# Side-chain swaps in a minibinder for a fumarylacetoacetase-like protein

The target is a bacterial fumarylacetoacetase-like C-terminal domain-containing protein.

Target sequence: MAELKFTNGSTLQLGVMYGIGQNYAKHAREMGSLLPRGEKIMFIKPTACYVPDGGSIVLPDYSEEVHHEVELVVVMGKEAKDVSKEDAWDYIAGFGIGIDATLRDLQRKAKEKGLPWAIAKGFHTSGPISNIVPIEEITRNKNDFEFELKINGESRQKGNSMDMLYSVEELIEFLSHIFTLQPGDVIFTGTPEGVGKLNQGDKLVAELFGFTKLNIDVV

Starting binder sequence: DREKILAYVLKAASLFKAGKKDEAQALLEELKKKFAGYGGDFIMAIAYRNYDKIESEDFLKFFYDKLDS

Backbone model:
């Protein structure tokens, strides 16, 4: 059983990993999408694809185009069903930084054929997540988390959660209306522009500024 | 500055819905200049999070297209 580790040394059993697609305007544009107000793009990563800090993304032999997607990660602390955005903060256990590793070539094929994204998003090692910053260490309703992904020392993505089209609270409201969120469930909240291919040997450092880092090797 | 940016966005939306696209565009250009320290993603997020006050997907698409340039 996988456990999320908090920066204060506590742990929480990892639950379902939910993902939200195209939650940043320029990323949506680079993916060739129209930007209508409509259905949110969401997917689920299997719990087994979790990679802790210091682990590795393993490039699969059935894809030639694995992309990085640095994302703010939210961890649920309480069972949440039909939670309003105004109350959502009370259900959060903490925040972290993650990499929504994506098989872009297979995702493109799935989009073209109207097929689910389970393979592209849920492959082995596709869900690296940092140690989690406990909610008690974070200003209530903070909406301006700044983060960055460096690959081999060079900045490749930079983001700020104030740029999200749907806020953390709105995502919790949306997901808790559809699903019953459990303690230890995770939400990957979307990636900013600048996604790109990972190569064998790449060294990834994702930072949630002022809070935590995630170190990942690509093998 | 969030509230000031929202005021610009809402005024531009009102002009657009009244058929005054040139005035809406001019206001959005003024917004981009005045708040140049903020990225287009942030400004677009303000529009999205306040859709209940805008109520026009046509305006959001217009706005999105203008922020691209």
């Amino acid at each position: 059983m996988a456990e999320l580790k908090f920066t204060n040394g506590s742990t929480l059993q990892l639950g379902v990993m939910y993902g939200i697609g195209q939650n940043y305007a320029k990323h949506a544009r680079e993916m060739g999408s129209l930007l209508p107000r409509g259905e949110k793009i969401m997917f689920i990563k299997p719990t087994a694809c979790y990679v802790p800090d210091g682990g590795s993304i393993v490039l699969p032999d059935y894809s030639e185009e694995v992309h990085h997607e640095v994302e703010l990660v939210v961890v649920m602390g309480k069972e949440a069903k039909d939670v309003s955005k105004e109350d959502a903060w009370d259900y959060i256990a903490g925040f972290g930084i993650g990499i929504d590793a994506t098989l872009r070539d297979l995702q493109r094929k799935a989009k073209e054929k109207g097929l689910p994204w389970a393979i592209a998003k849920g492959f082995h090692t596709s869900g690296p997540i940092s140690n989690i910053v406990p909610i008690e260490e974070i200003t209530r309703n903070k909406n301006d988390f700044e983060f960055e992904l460096k690959i081999n020392g060079e900045s490749r993505q930079k983001g700020n959660s104030m740029d999200m089209l749907y806020s953390v609270e709105e995502l919790i409201e949306f997901l808790s209306h559809i699903f019953t969120l459990q303690p230890g469930d995770v939400i990957f909240t979307g990636t900013p522009e600048g996604v790109g291919k990972l190569n064998q040997g790449d060294k990834l450092v994702a930072e949630l500024f002022g809070f935590t880092k995630l170190n990942i090797d690509v093998v | 500055d969030r509230e000031k940016i929202l005021a610009y966005v809402l005024k531009a939306a009102s002009l657009f819905k009244a058929g005054k696209k040139d005035e809406a565009q001019a206001l959005l250009e003024e917004l981009k200049k005045k708040f140049a320290g903020y990225g287009g993603d942030f400004i677009m997020a303000i529009a999205y999070r306040n859709y209940d006050k805008i109520e026009s997907e046509d305006f959001l698409k217009f706005f999105y297209d203008k922020l691209d340039s």

All structures and binding changes here are computed, with a structure prediction model scoring each interface, and none is measured in the lab.

## 1. F42Y and Y48W

Q: On the binder's third helix, Phe42 rests against the target's Met162 and hydrogen-bonds through its backbone to Asp163. Binder Tyr48 touches the target's Leu165 and Tyr166 and bonds to the backbone of Leu35. How does a variant with F42Y and Y48W fare?

A: It comes out ahead of the start in the prediction and becomes the incumbent, the design that further swaps build on. Tyr42 keeps only the Met162 contact. Trp48 spans two target loops, touching Leu34, Pro36, Arg37, Leu165 and Tyr166, with hydrogen bonds to Tyr166 and, through its backbone, Arg37. The larger ring plausibly fills this space better, though the paired swaps cannot be credited separately.

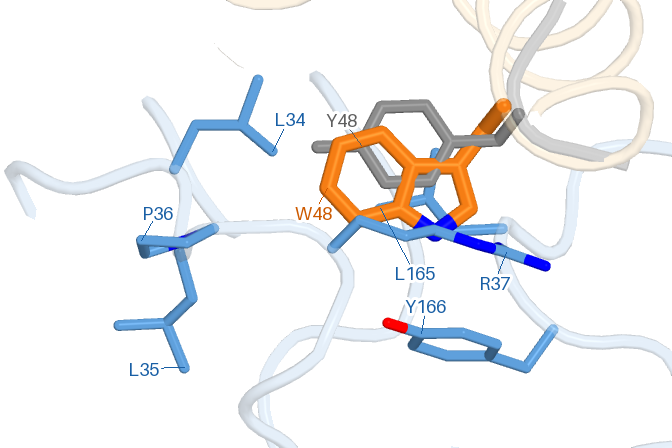
Y48W, with the old side chain in gray, the new one in orange, and target residues including Leu34, Arg37 and Tyr166 in blue. These views use one predicted model apiece and draw its polar contacts as dashes; a bond that most other predictions lack is treated as absent in the text.

## 2. R49D and K61L

Q: Binder Arg49 hydrogen-bonds to the target backbone at Ser161 and Met164 and touches Ser167, while binder Lys61 only grazes the target's Pro36. What do R49D and K61L do?

A: Predicted binding is far weaker, and no reliable bound arrangement emerges. Aspartate cannot donate hydrogen bonds to backbone carbonyls as arginine does, which is a likely cause, although K61L may contribute.

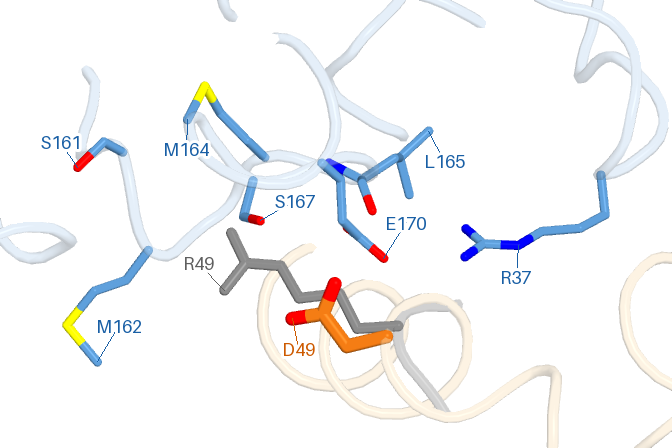
R49D, overlaid on the incumbent's pose, near target residues including Ser161, Met164, Ser167 and Glu170.

## 3. W48K

Q: Binder Trp48 lies between the target loops carrying Leu34 and Tyr166. What happens with W48K?

A: The variant is far inferior by the score, and its placement on the target is uncertain. Lysine probably lacks the broad surface these loops need, and it would bring positive charge near the target's Arg37.

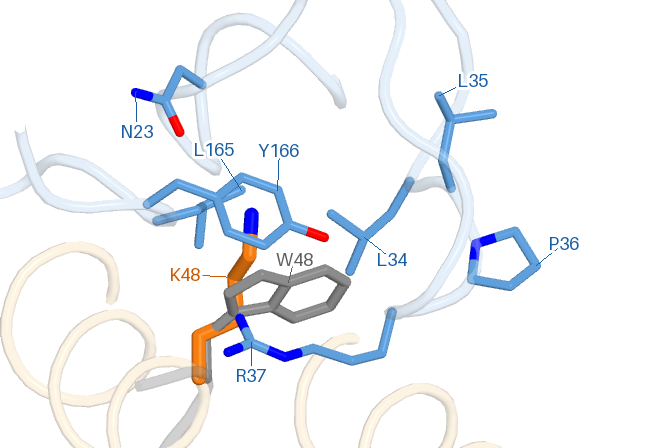
W48K, overlaid on the incumbent's pose, among target residues including Leu34, Arg37, Leu165 and Tyr166.

## 4. D41R and D65W

Q: Binder Asp41 touches the target's Lys26, bonds to its backbone, and sits against the similarly charged Asp163. Binder Asp65 forms a salt bridge with the target's Arg29. What follows from D41R and D65W?

A: The pair comes out far behind in the prediction, with no dependable pose. Arginine might complement Asp163, but together the swaps remove two negative charges near Lys26 and Arg29 and add bulk. Either swap could be responsible.

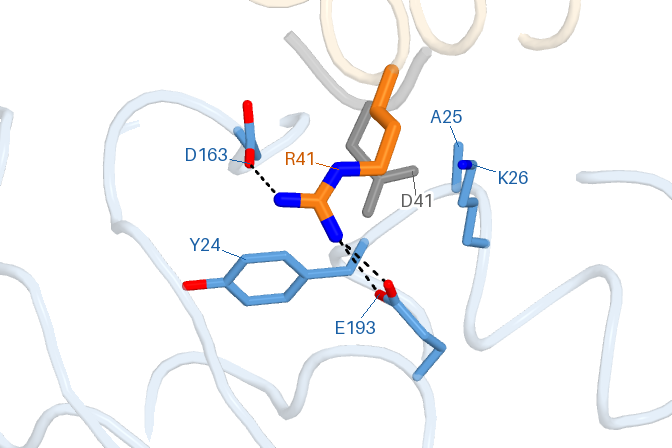
D41R beside target residues Tyr24, Ala25, Lys26, Asp163 and Glu193.

## 5. D41N and D58E

Q: Binder Asp41 lies against the target's Lys26 and Asp163, whereas binder Asp58 has no consistent target contact. How do D41N and D58E compare with the incumbent?

A: Predicted binding is weaker. Asn41 adds contact with the target's Tyr24 and hydrogen bonds to Glu193 and the Ala25 backbone, and binder Met44 reaches target Arg29. However, binder Trp48 loses its hydrogen bonds to the target's Arg37 and Tyr166, and binder Ala45 leaves Asp163. The local gains may cost a good fit elsewhere, though neither swap is tested alone.

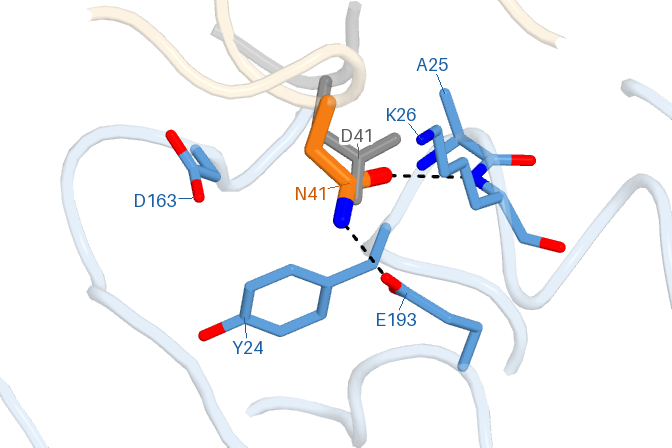
D41N with target residues Tyr24, Ala25, Lys26, Asp163 and Glu193.

## 6. Y51F

Q: Binder Tyr51 leans on the target's Arg37. What is the effect of removing its hydroxyl with Y51F?

A: The variant is about level by the score, so the incumbent keeps Tyr51. Phe51 still meets Arg37, suggesting that the ring supplies the contact and the hydroxyl adds little.

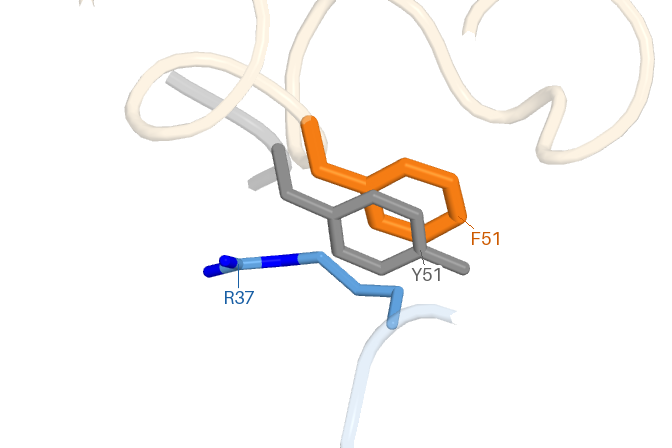
Y51F next to target residue Arg37.

## 7. Y64R

Q: On the binder's fourth helix, Tyr64 nestles against the target's Ala25, Arg29 and Leu34 and shares hydrogen bonds with Arg29. What does Y64R do?

A: Predicted binding is much weaker, and the binder has no trustworthy placement. The likely problem is exchanging an aromatic packing surface for a positive charge right beside Arg29.

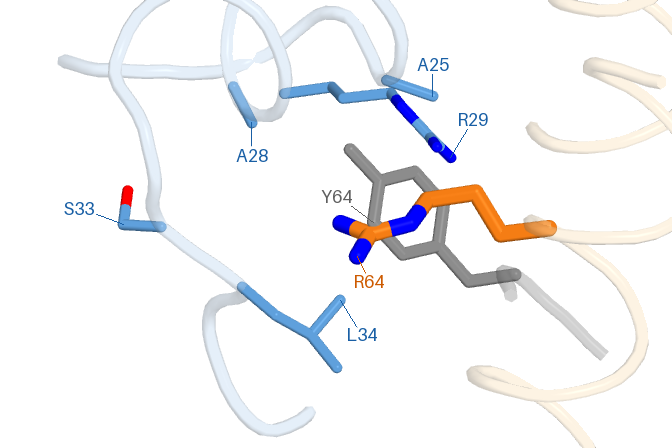
Y64R among target residues Ala25, Ala28, Arg29, Ser33 and Leu34.

## 8. W48Q and E57W

Q: Binder Trp48 bridges two target loops, and binder Glu57 touches the target's Arg37. How does a variant with W48Q and E57W perform?

A: It is far inferior by the score and yields no convincing complex. As with lysine, losing the ring at position 48 could be enough to explain this, but the bulky Trp57 may also interfere.

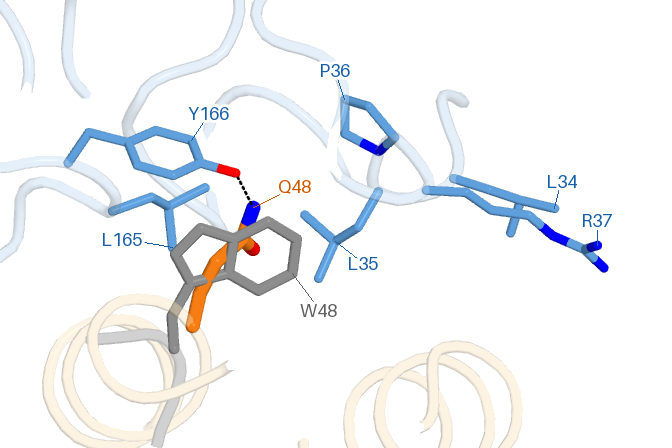
W48Q with target residues including Leu34, Pro36, Arg37 and Tyr166.

## 9. Y51Q and Y64L

Q: Binder Tyr51 meets the target's Arg37, and binder Tyr64 covers the target's Ala25, Arg29 and Leu34. What comes of Y51Q and Y64L?

A: In the prediction they come out far behind, leaving the bound pose unresolved. Both swaps remove a flat ring from beside an arginine, a pairing that often packs well. That may explain the drop, but their shares cannot be separated.

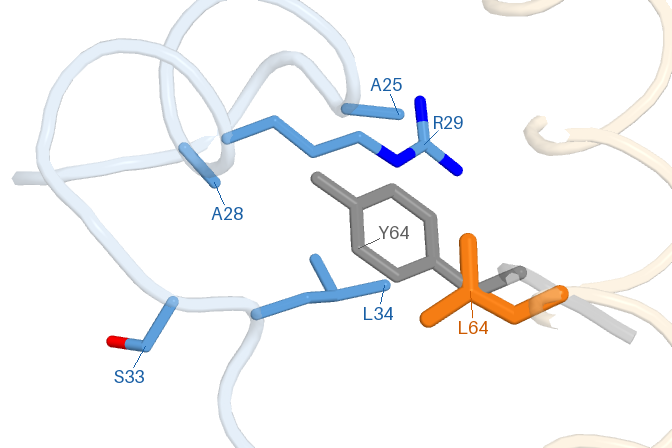
Y64L near target residues including Ala25, Arg29 and Leu34.

## 10. E57Q

Q: Glu57, on the binder's fourth helix, rests against the target's Arg37. What happens when E57Q turns the acid into an amide?

A: Predicted binding is stronger, and this variant becomes the incumbent. Gln57 keeps the contact and adds a hydrogen bond to the Arg37 backbone, while binder Leu60 also meets Arg37. Unlike glutamate, glutamine can donate a hydrogen bond, which may matter more here than a charge opposite to the arginine's.

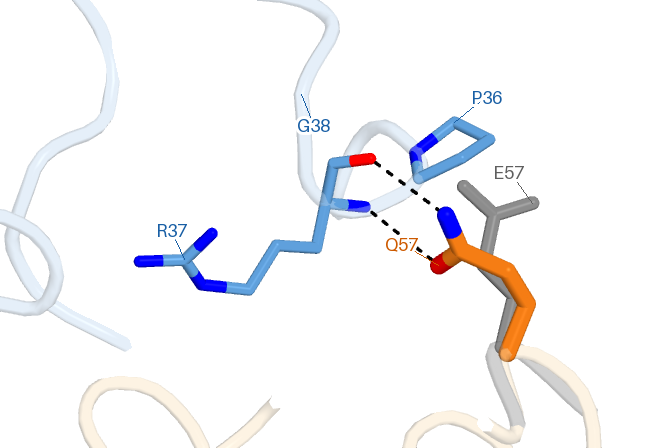
E57Q beside target residues Pro36, Arg37 and Gly38.

## 11. W48Y

Q: Binder Trp48 touches the target's Leu34, Pro36, Arg37, Leu165 and Tyr166. How does restoring tyrosine with W48Y fare?

A: By the score, it is inferior to the incumbent. Tyr48 bonds to the backbone of target Leu35, and binder Asp41 and Tyr64 gain bonds to the backbone of target Ala25. The Pro36 contact and the hydrogen bond to Tyr166 disappear, however. This single swap supports the inference that tryptophan's larger ring fits these loops better.

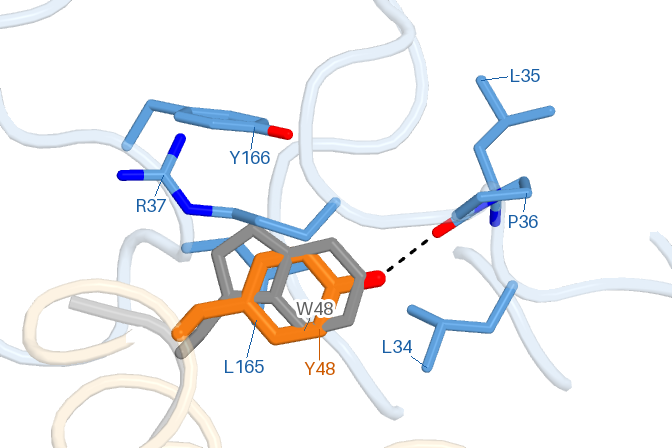
W48Y among target residues including Leu35, Pro36 and Tyr166.

## 12. D41G

Q: Binder Asp41 bonds to the backbone of target Lys26 but sits close to the target's negative Asp163. What does deleting its side chain with D41G do?

A: The variant comes out behind in the prediction. Gly41 hardly reaches either residue, and binder Asp68 loses its packing against target Arg29. Aspartate's contacts appear to outweigh any repulsion, and glycine may also loosen the helix.

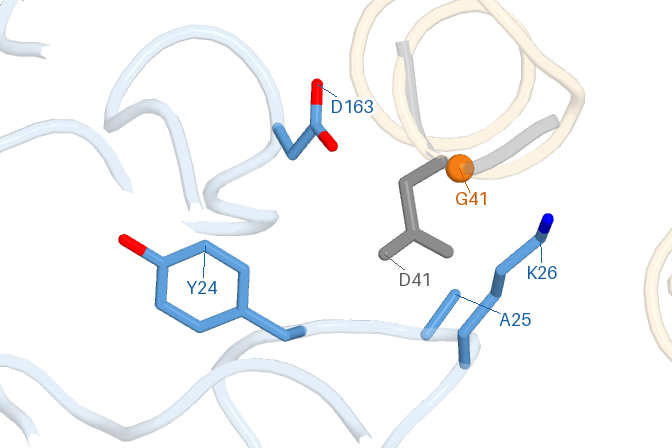
D41G with target residues Tyr24, Ala25, Lys26 and Asp163.

## 13. Q57F

Q: Binder Gln57 touches the target's Arg37 and bonds to its backbone. What is the result of Q57F?

A: Predicted binding is far weaker. Phe57 lies against the target's Leu35 and Pro36 instead. Binder Tyr42 gains a backbone bond to target Asp163, but binder Trp48 loses its bond to target Tyr166. The ring cannot replace glutamine's hydrogen bond and may disturb the neighboring fit.

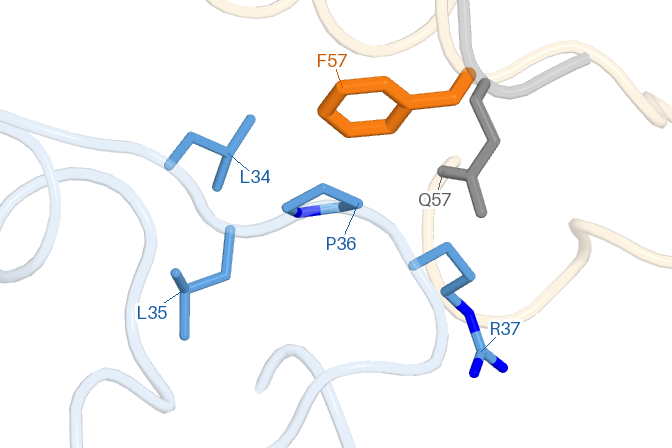
Q57F beside target residues Leu34, Leu35, Pro36 and Arg37.

## 14. G40E

Q: Gly40, on the binder's third helix, just brushes the target's Lys26. What does G40E change?

A: The variant is superior by the score and takes over as incumbent. Glu40 lies along Lys26 and forms a salt bridge with target Arg29, while binder Asp41 and Tyr64 gain hydrogen bonds to the backbone of target Ala25. A long acidic side chain probably suits this positive patch, and replacing glycine may steady the helix.

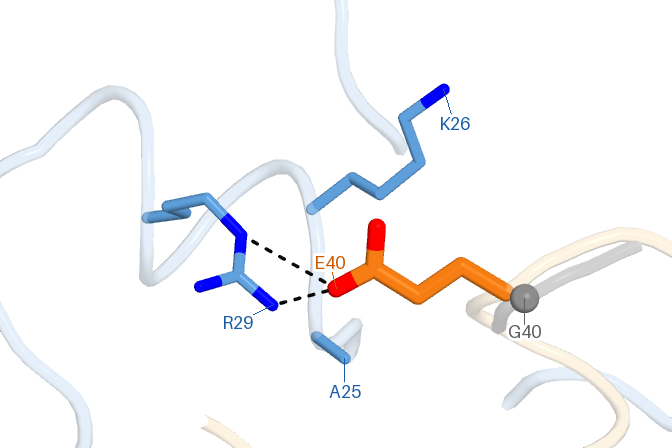
G40E with target residues Ala25, Lys26 and Arg29.

## 15. Y64F

Q: Binder Tyr64 covers the target's Ala25, Arg29 and Leu34, and its hydroxyl bonds to the backbone of the first two. How does Y64F compare?

A: Predicted binding is essentially unchanged, and Tyr64 stays. Phe64 loses the hydroxyl's bonds but keeps the packing and its own backbone bond to Arg29. Set beside the arginine and leucine variants, this suggests that the ring is the important part.

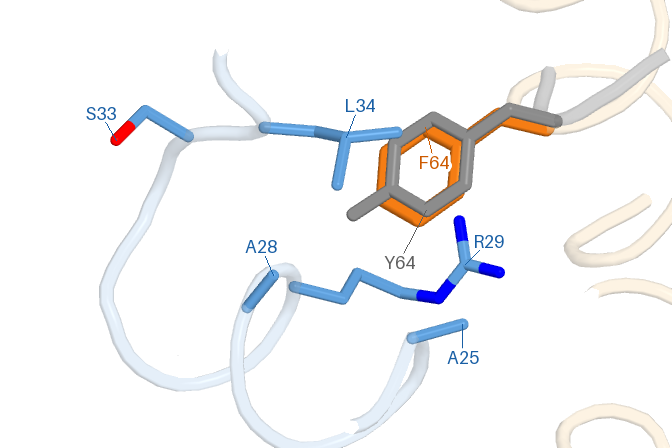
Y64F near target residues including Ala25, Arg29 and Leu34.

## 16. E40S and D52Y

Q: Binder Glu40 touches the target's Lys26 and pairs with Arg29, while binder Asp52 makes no lasting target contact. What do E40S and D52Y do?

A: They come out behind in the prediction. Ser40 only skims Lys26, Tyr52 finds no regular partner, and binder Tyr64 loses its bond to target Ala25. The missing salt bridge is the likeliest explanation, though an effect of D52Y cannot be excluded.

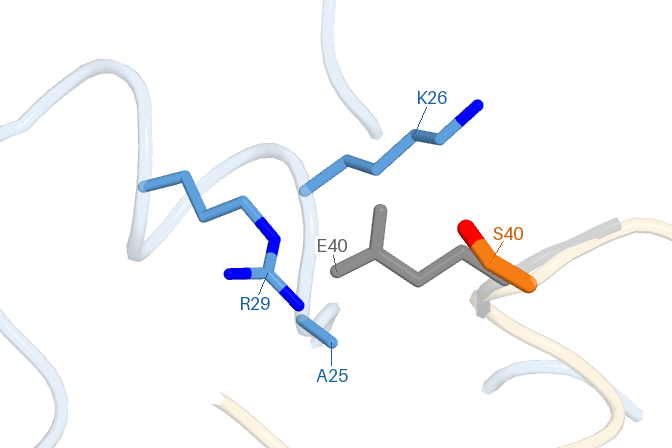
E40S beside target residues Ala25, Lys26 and Arg29.

## 17. D68E

Q: Binder Asp68 sits against the target's Arg29 in a salt bridge. What happens when D68E lengthens the side chain?

A: The prediction is roughly a tie, so the incumbent retains Asp68. Glu68 makes the same contacts, suggesting that the flexible arginine accommodates either acid.

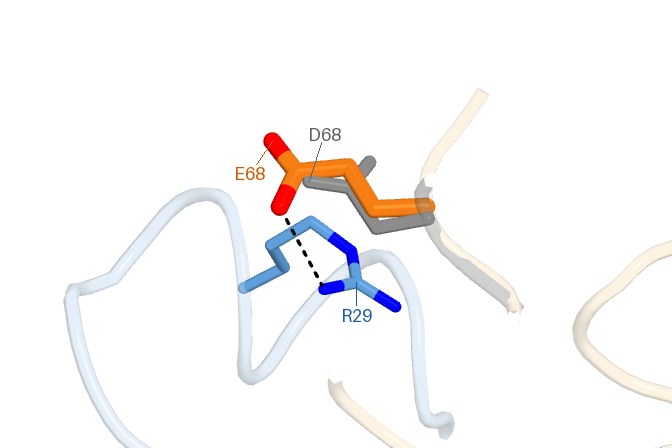
D68E next to target residue Arg29.

## What this target wants from a binder

The best design overall is variant 14, which carries G40E, F42Y, Y48W and E57Q. Its predicted binding is far stronger than the start's, and its interface is modelled with confidence.

Final binder sequence: DREKILAYVLKAASLFKAGKKDEAQALLEELKKKFAGYGEDYIMAIAWRNYDKIESQDFLKFFYDKLDS

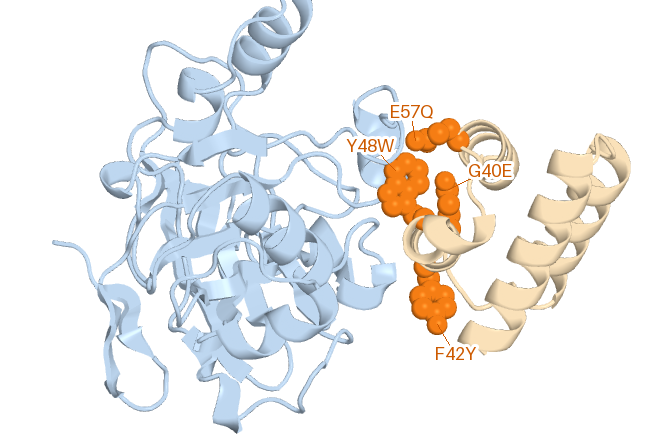
The final complex, with the target in pale blue, the binder in pale orange, and side chains that differ from the start as orange spheres.

The predictions favor aromatic anchors on the binder's third and fourth helices. Position 48 does best with tryptophan, spanning the target loops around Pro36 and Tyr166. Position 64 takes tyrosine or phenylalanine against the target's Ala25, Arg29 and Leu34, and position 51 accepts either ring against target Arg37. Binder Tyr42 touches target Met162, but its advantage over phenylalanine is never tested alone.

Around these anchors, the predictions favor acids facing the target helix that carries Lys26 and Arg29: glutamate at binder position 40, aspartate at 41 and either acid at 68. They also favor hydrogen-bond donors that reach the backbone of the target's loops, namely glutamine at 57 and probably arginine at 49.

The swaps to avoid, by the same predictions, put a positive side chain in place of the ring at 48 or 64, a bulky ring at 57, or glycine at 40 or 41. Charge reversals at 41 and 49 also look unfavorable, although each is tested only alongside another swap.